Designing a minibinder for an Ignicoccus PUA domain protein

How does a small helical protein cover a surface that mixes nonpolar side chains, charged groups and loop backbone? Burying nonpolar groups generally helps association, while polar groups that lose their water need new partners. Our target, a PUA domain containing protein from Ignicoccus, poses this problem.

Target sequence: MRIIKKPLSKREKKQLIKEIPRELIEVDLNEKIEEAKVVSDRSGKEYLVIYINDKPTLARIKNKFIPILCGQKLEFRGVVVDEGAVKHITNGADVMRPGIVEVKGEFDKGDLVLVYSVNLPFPIAVGEALYSSEEIKKMEKGKVIKNIHHLGDELFKLCKGLA

Starting binder sequence: MSKIEEIEELILEAKDGKEVAEEFKEVIESLDEEERREARELFKRLYEMVENGELTKEQAIALFWASAIFGLQPDPELVVLFAFKVVGGWR

The two are predicted to dock like this:
Amino acid sequence: MRIIKKPLSKREKKQLIKEIPRELIEVDLNEKIEEAKVVSDRSGKEYLVIYINDKPTLARIKNKFIPILCGQKLEFRGVVVDEGAVKHITNGADVMRPGIVEVKGEFDKGDLVLVYSVNLPFPIAVGEALYSSEEIKKMEKGKVIKNIHHLGDELFKLCKGLA
Amino acid sequence: MSKIEEIEELILEAKDGKEVAEEFKEVIESLDEEERREARELFKRLYEMVENGELTKEQAIALFWASAIFGLQPDPELVVLFAFKVVGGWR
Repeated sequence: MRIIKKPLSKREKKQLIKEIPRELIEVDLNEKIEEAKVVSDRSGKEYLVIYINDKPTLARIKNKFIPILCGQKLEFRGVVVDEGAVKHITNGADVMRPGIVEVKGEFDKGDLVLVYSVNLPFPIAVGEALYSSEEIKKMEKGKVIKNIHHLGDELFKLCKGLA
Repeated sequence: MSKIEEIEELILEAKDGKEVAEEFKEVIESLDEEERREARELFKRLYEMVENGELTKEQAIALFWASAIFGLQPDPELVVLFAFKVVGGWR
């Protein structure tokens, strides 16, 4: 991937802070914040990525910011899936109702959610809820979370060298 | 027994890696600066053991919980490899 970074102005930082859920990521105006255009060498696909203190932290997808998963522990609303679902989700599959063993917190249709596995401290995917948390609890089958970003995808590869 | 030895013993003797997570919290939060350096070296050594297939599934789960509580982010490639091993992997 090719990466072209530029620092955000104070005005741009203030706008960014308004667009992110605070409970997901806390951002300080004094931090080093850069906007990056990331271009895939294989597909030519372009990603808008926010680096905070030299760490790839957020990506803009469909006019919403999502967190970039690098194996960090994140506490946020979403769902917990059984072990059998993990390989499918880390291959890009959407979350199906039968794979969900727990609904964490409250959310509405269209909300950003995290996908967790049983027994792991870090989320395995970022998704968009296709139904509310209450609707999901009542469902027995079907697709319920759209997979937006998962461990092992192109955005995840930006995490290389962070350890 | 030192705090570092206590952390290592909890990981290596884990039978349910997630259930021991609460036990790590108090010990890890009590570490001073030197002990934190020692803990970081312990976690790095144990991560190498995961890469080499030398830890059980529950020991690796305990390690990931301990390091998450400590605030050490594992190598991204190890995160993917571990998610694969935890769930039975690819054929």

All structures and outcomes here come from computer prediction, with no laboratory measurement behind them.

At the start, the binder's helix 4 lies against the target loop running from N119 to F122, and its helix 5 reaches target residues including V86, L151 and F156. Each variant is compared with the template, the best design so far.

Problem: What follows from K to V at position 57 in binder helix 4, with P to K at position 74 and D to E at position 75 in the next loop?

Solution: The variant is far less likely to bind, by the model, and is dropped. Binder K57 forms a salt bridge with target E83, which valine cannot do, while the original loop residues only graze the target. Losing that pairing may matter, but the variant has no reliable pose to inspect.

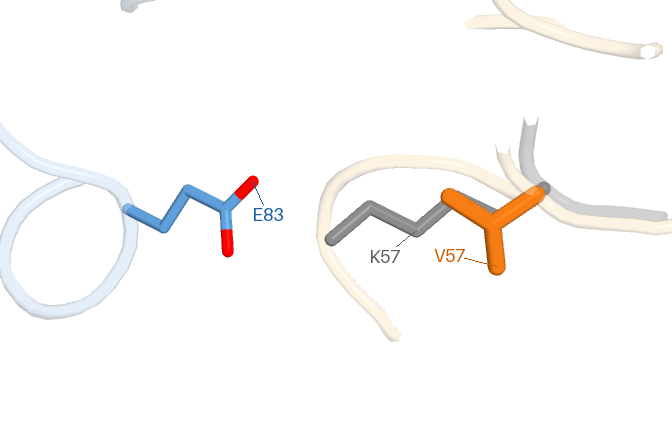
K to V at position 57 is overlaid on the template's pose near target E83, with the old side chain gray, the new one orange and target residues blue. These views use one predicted model apiece and draw its polar contacts as dashes; a bond that most other predictions lack is treated as absent in the text.

Problem: How does helix 5 take P to A at position 76, E to F at position 77 and V to G at position 79?

Solution: The set is predicted to be tolerated, without gain, so the template stays. Binder position 76 loses target F156 and C159, position 79 loses target G71, F122 and L151, and position 77 remains marginal. The binder shifts, bringing its E58 near the like-charged target E83. These contacts do not explain why the prediction holds level.

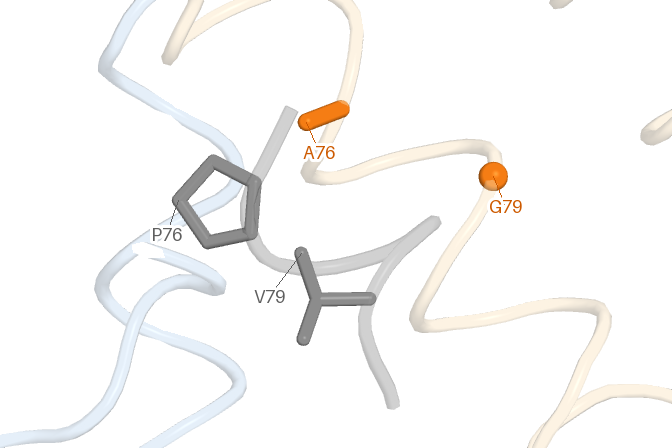
P to A at position 76 and V to G at position 79 appear with the old binder overlaid on the new pose and no target residue close enough to draw.

Problem: What about D to R at position 75, P to K at position 76 and G to Y at position 89, around the ends of helix 5?

Solution: Predicted affinity is lower, and nothing is kept. Binder P76 rests against target F156 and C159, whereas the other original residues make only glancing contact. New positive charges near target K160 could be repelled, though the variant's placement is too uncertain to confirm this.

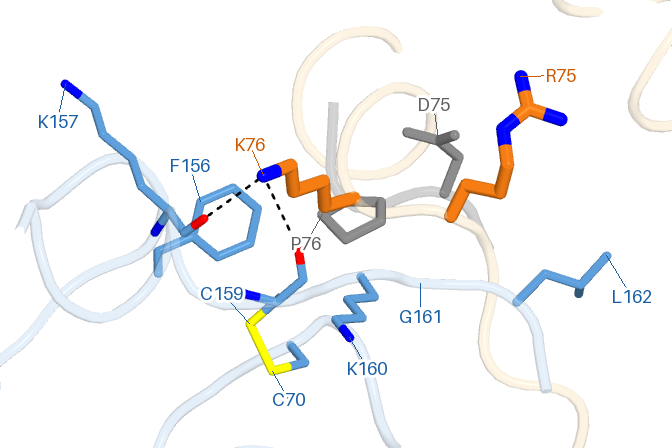
P to K at position 76 and D to R at position 75 are shown with target residues including F156, C159 and K160.

Problem: Suppose we make K to E at position 18 in helix 2, with V to T at position 79 and V to W at position 87 in helix 5?

Solution: This is predicted to be severely damaging and is discarded, with no dependable pose emerging. In the template, binder K18 has no stable partner, V79 meets nonpolar surface, and V87 sits against target E83 and V86. Threonine may bury an unpaired hydroxyl, or tryptophan may be too bulky.

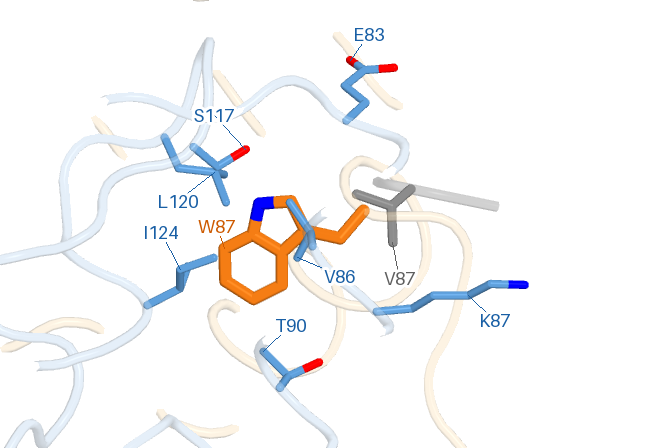
V to W at position 87 is overlaid on the template's pose among target residues including E83, V86 and L120.

Problem: What comes of A to S at position 68 in helix 4, with V to E at position 80 and G to A at position 88 in helix 5?

Solution: The combination is computed to be favorable and becomes the template. Binder position 80 gives up target L151 but keeps F156 and gains a salt bridge to K160. Glutamate plausibly suits this boundary, offering methylenes to the ring and a carboxylate to the lysine. Binder A88 adds contact with target V86 and K87, and S68 stays against target P121. No single substitution can claim the gain.

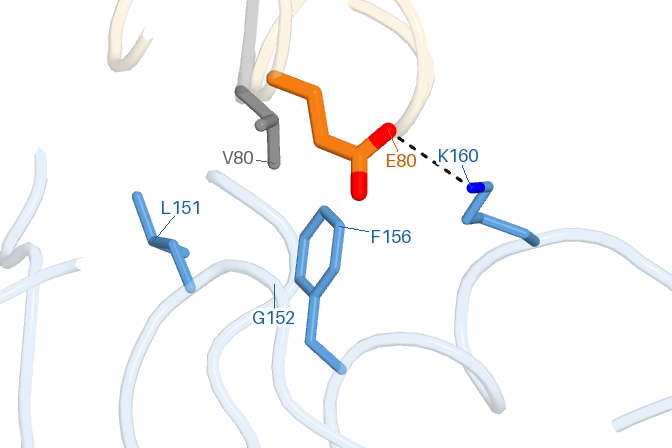
V to E at position 80 is shown with target L151, G152, F156 and K160.

Problem: Near the binder's C terminus, what is the effect of F to I at position 84, V to L at position 87 and W to D at position 90?

Solution: Predicted affinity is much higher, and all three substitutions are carried forward. Binder position 84 keeps target T90 but leaves L151 and G152. Position 87 keeps target N119 and L120 but leaves V86, and position 90 releases target K87 and N91. Lost contacts do not explain a gain, though shedding bulky rings might let the helix settle more comfortably.

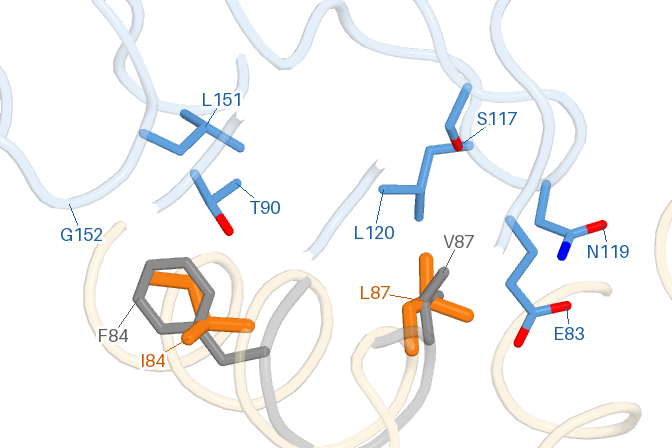
V to L at position 87 and F to I at position 84 appear with target residues including T90, N119 and L120.

Problem: Where do E to K at position 19, D to E at position 75 and A to V at position 83 lead?

Solution: This variant is more likely to bind, by the model, and takes over as template. Binder positions 19 and 75 have no lasting target contact before or after. In helix 5, A83 only skims the surface, while valine reaches target F122 and L151. Better filling of this nonpolar patch is the likeliest explanation, although it is not tested alone.

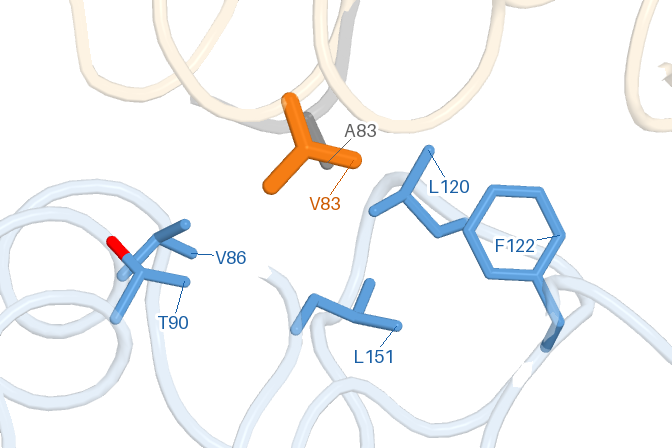
A to V at position 83 is shown with target V86, T90, L120, F122 and L151.

Problem: What do we expect from E to D at position 29 in helix 2, with S to A at position 67 and F to L at position 70 in helix 4?

Solution: Predicted affinity is about the same, and the template is unchanged. None of these positions steadily touches the target in either form, which probably accounts for the tolerance.

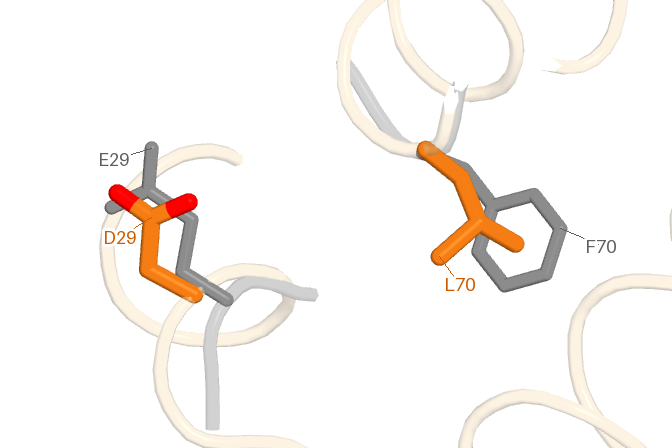
E to D at position 29 and F to L at position 70 appear with no target residue near enough to draw.

Problem: How does the binder respond to K to R at position 57, plus Q to Y at position 73 and P to N at position 74 in the loop?

Solution: The set is computed to be strongly unfavorable and is left behind. Arginine preserves the salt bridge to target E83, so suspicion leans toward the loop. Binder Q73 lies against target G71 and Q72, whereas tyrosine meets target K73 instead. Position 74 remains peripheral, but losing proline may loosen the backbone.

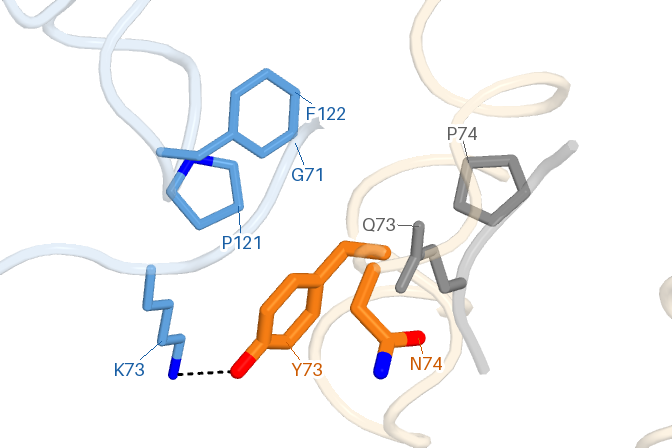
Q to Y at position 73 and P to N at position 74 appear near target G71, K73, P121 and F122, with the old binder overlaid on the new pose.

Problem: What happens with K to L at position 57, E to S at position 77 and E to D at position 80?

Solution: Predicted affinity falls sharply, so the template stands. Leucine forfeits the salt bridge to target E83, and serine scarcely reaches target K160. Aspartate still pairs with K160 but, a methylene shorter than glutamate, misses target F156. The binder also moves, separating its I61, P76 and V83 from target N119, F156 and F122, respectively. The longer charged side chains may help hold it in register.

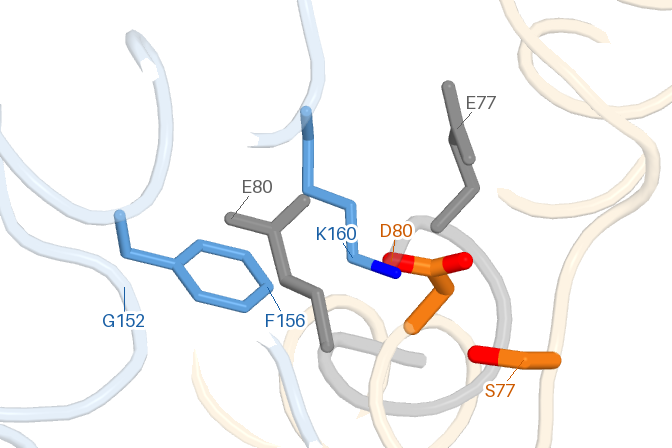
E to D at position 80 and E to S at position 77 are shown with target G152, F156 and K160.

Problem: And W to Y at position 65 and S to A at position 68 in helix 4, with L to E at position 78 in helix 5?

Solution: The variant is much less likely to bind, by the model, and is set aside. Tyrosine covers target N119, L120 and P121 as tryptophan does, but its hydrogen bonding goes to the backbone of V118 and L120 instead of N119. Alanine retains target P121, and position 78 stays off the interface. The contacts leave the size of the loss unexplained, though a smaller ring, or a charge that disturbs the binder's fold, could contribute.

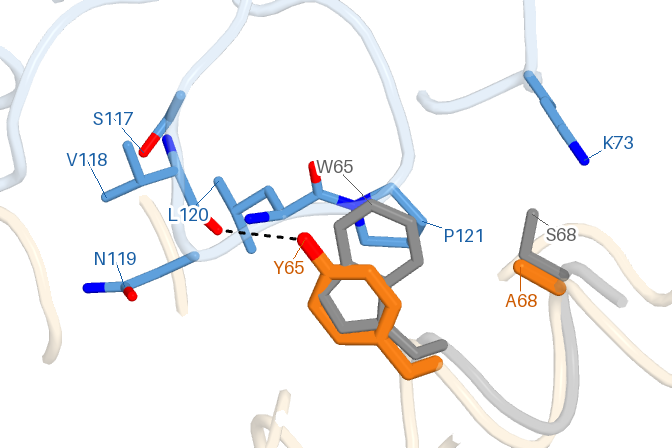
W to Y at position 65 and S to A at position 68 appear with target K73 and S117 through P121.

Problem: What results from E to V at position 80, A to G at position 88 and D to R at position 90?

Solution: Together they are computed to be unfavorable, and none is adopted. Valine keeps target F156 but cannot pair with K160. Glycine gives up most contact with target K87, and arginine brings a like charge to the edge of that lysine. This fits a useful role for binder E80 and A88 without separating them.

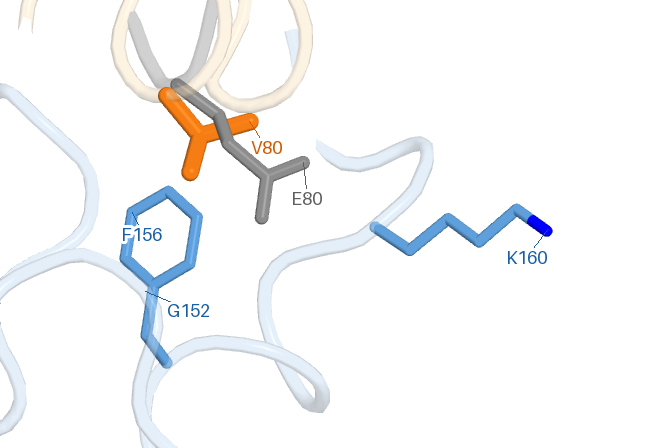
E to V at position 80 is shown with target G152, F156 and K160.

Problem: How does helix 5 fare with E to Y at position 77, I to P at position 84 and L to W at position 87?

Solution: These substitutions are predicted to be highly damaging, and the template remains. Binder position 77 now only brushes target K160, position 84 leaves target T90, and position 87 loses target E83 and L120. Binder A88 also parts from target K87. Proline, lacking a backbone NH, may disrupt the helix, and tryptophan may again fit poorly.

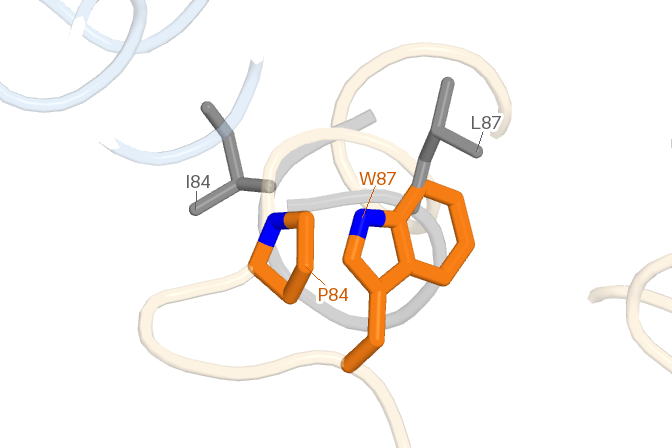
L to W at position 87 and I to P at position 84 appear with the old binder overlaid on the new pose and no target residue within drawing range.

Problem: In the same helix, what of F to K at position 82, V to G at position 83 and I to M at position 84?

Solution: Predicted affinity is far lower, and the variant is rejected. In the template, binder F82 covers target L120, V83 meets target F122 and L151, and I84 meets target T90. Lysine and glycine probably spoil this nonpolar face, but the variant cannot be placed with confidence.

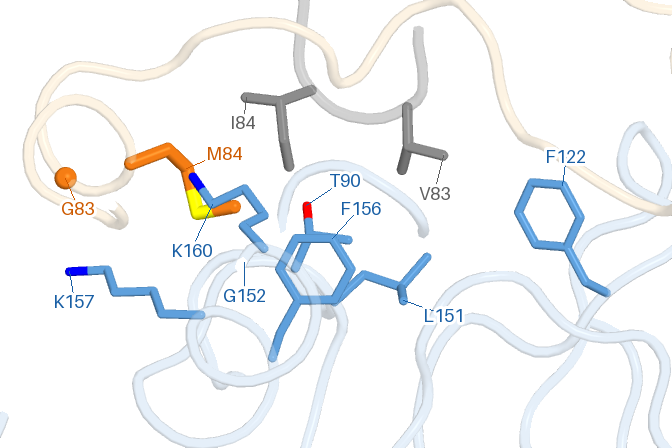
V to G at position 83 and I to M at position 84 are overlaid on the template's pose near target residues including T90, F122 and L151.

Problem: What follows from I to A at position 61 in helix 4, with E to D at position 77 and L to I at position 87 in helix 5?

Solution: The outcome is computed to be very unfavorable, and the template is retained. Alanine hardly reaches target N119, and isoleucine at position 87 trades target E83 and L120 for V86. Aspartate gains a salt bridge to target K160, which apparently cannot make up for the altered packing.

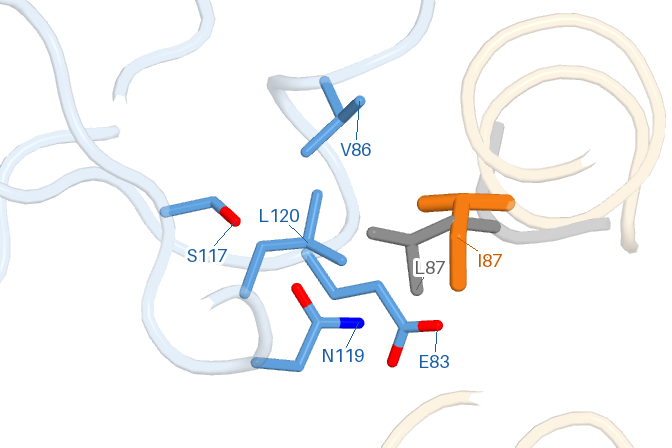
L to I at position 87 is shown with target E83, V86, S117, N119 and L120.

The best design is the seventh variant, which differs from the start by carrying K19, S68, E75, E80, V83, I84, L87, A88 and D90. It is predicted to be far more likely to bind than the start, and its interface is modelled with confidence.

Final binder sequence: MSKIEEIEELILEAKDGKKVAEEFKEVIESLDEEERREARELFKRLYEMVENGELTKEQAIALFWASSIFGLQPEPELVELFVIKVLAGDR

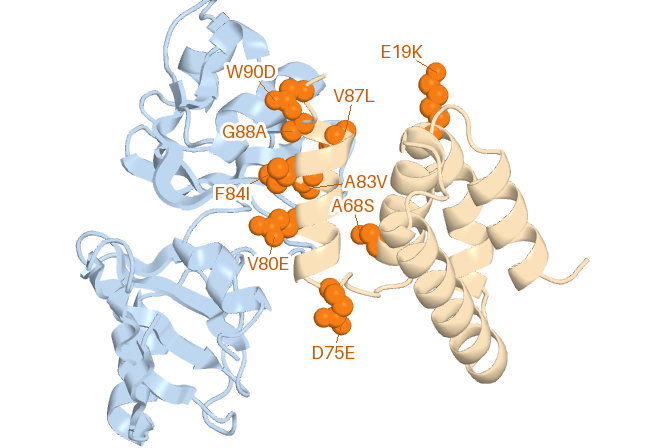
The final complex shows the target in pale blue and the binder in pale orange, with side chains that differ from the start as orange spheres.

What, then, does this target want? The predictions favor a nonpolar binder face over target N119 to F122 and L151, built from aromatic F64, W65 and F82 and aliphatic I61, V79, V83 and L87, with W65 also hydrogen bonding to the target backbone. Around it, they favor moderate or small side chains: binder I84 on target T90, A88 on target K87 and S68 on target P121. Binder Q73 lies along target G71 and Q72. Binder P76 meets target F156 and C159, although it and V79 are replaced together in one variant at no clear predicted cost.

At the edges, the predictions favor long, complementary charges, with binder K57 facing target E83 and binder E80 reaching both F156 and K160 on the target. They disfavor variants with tryptophan at position 87, proline in the middle of helix 5, or lysine and glycine at positions 82 and 83, and a kept or added salt bridge does not rescue those that lose packing elsewhere. Because the substitutions come in groups, each preference for a single position remains an inference.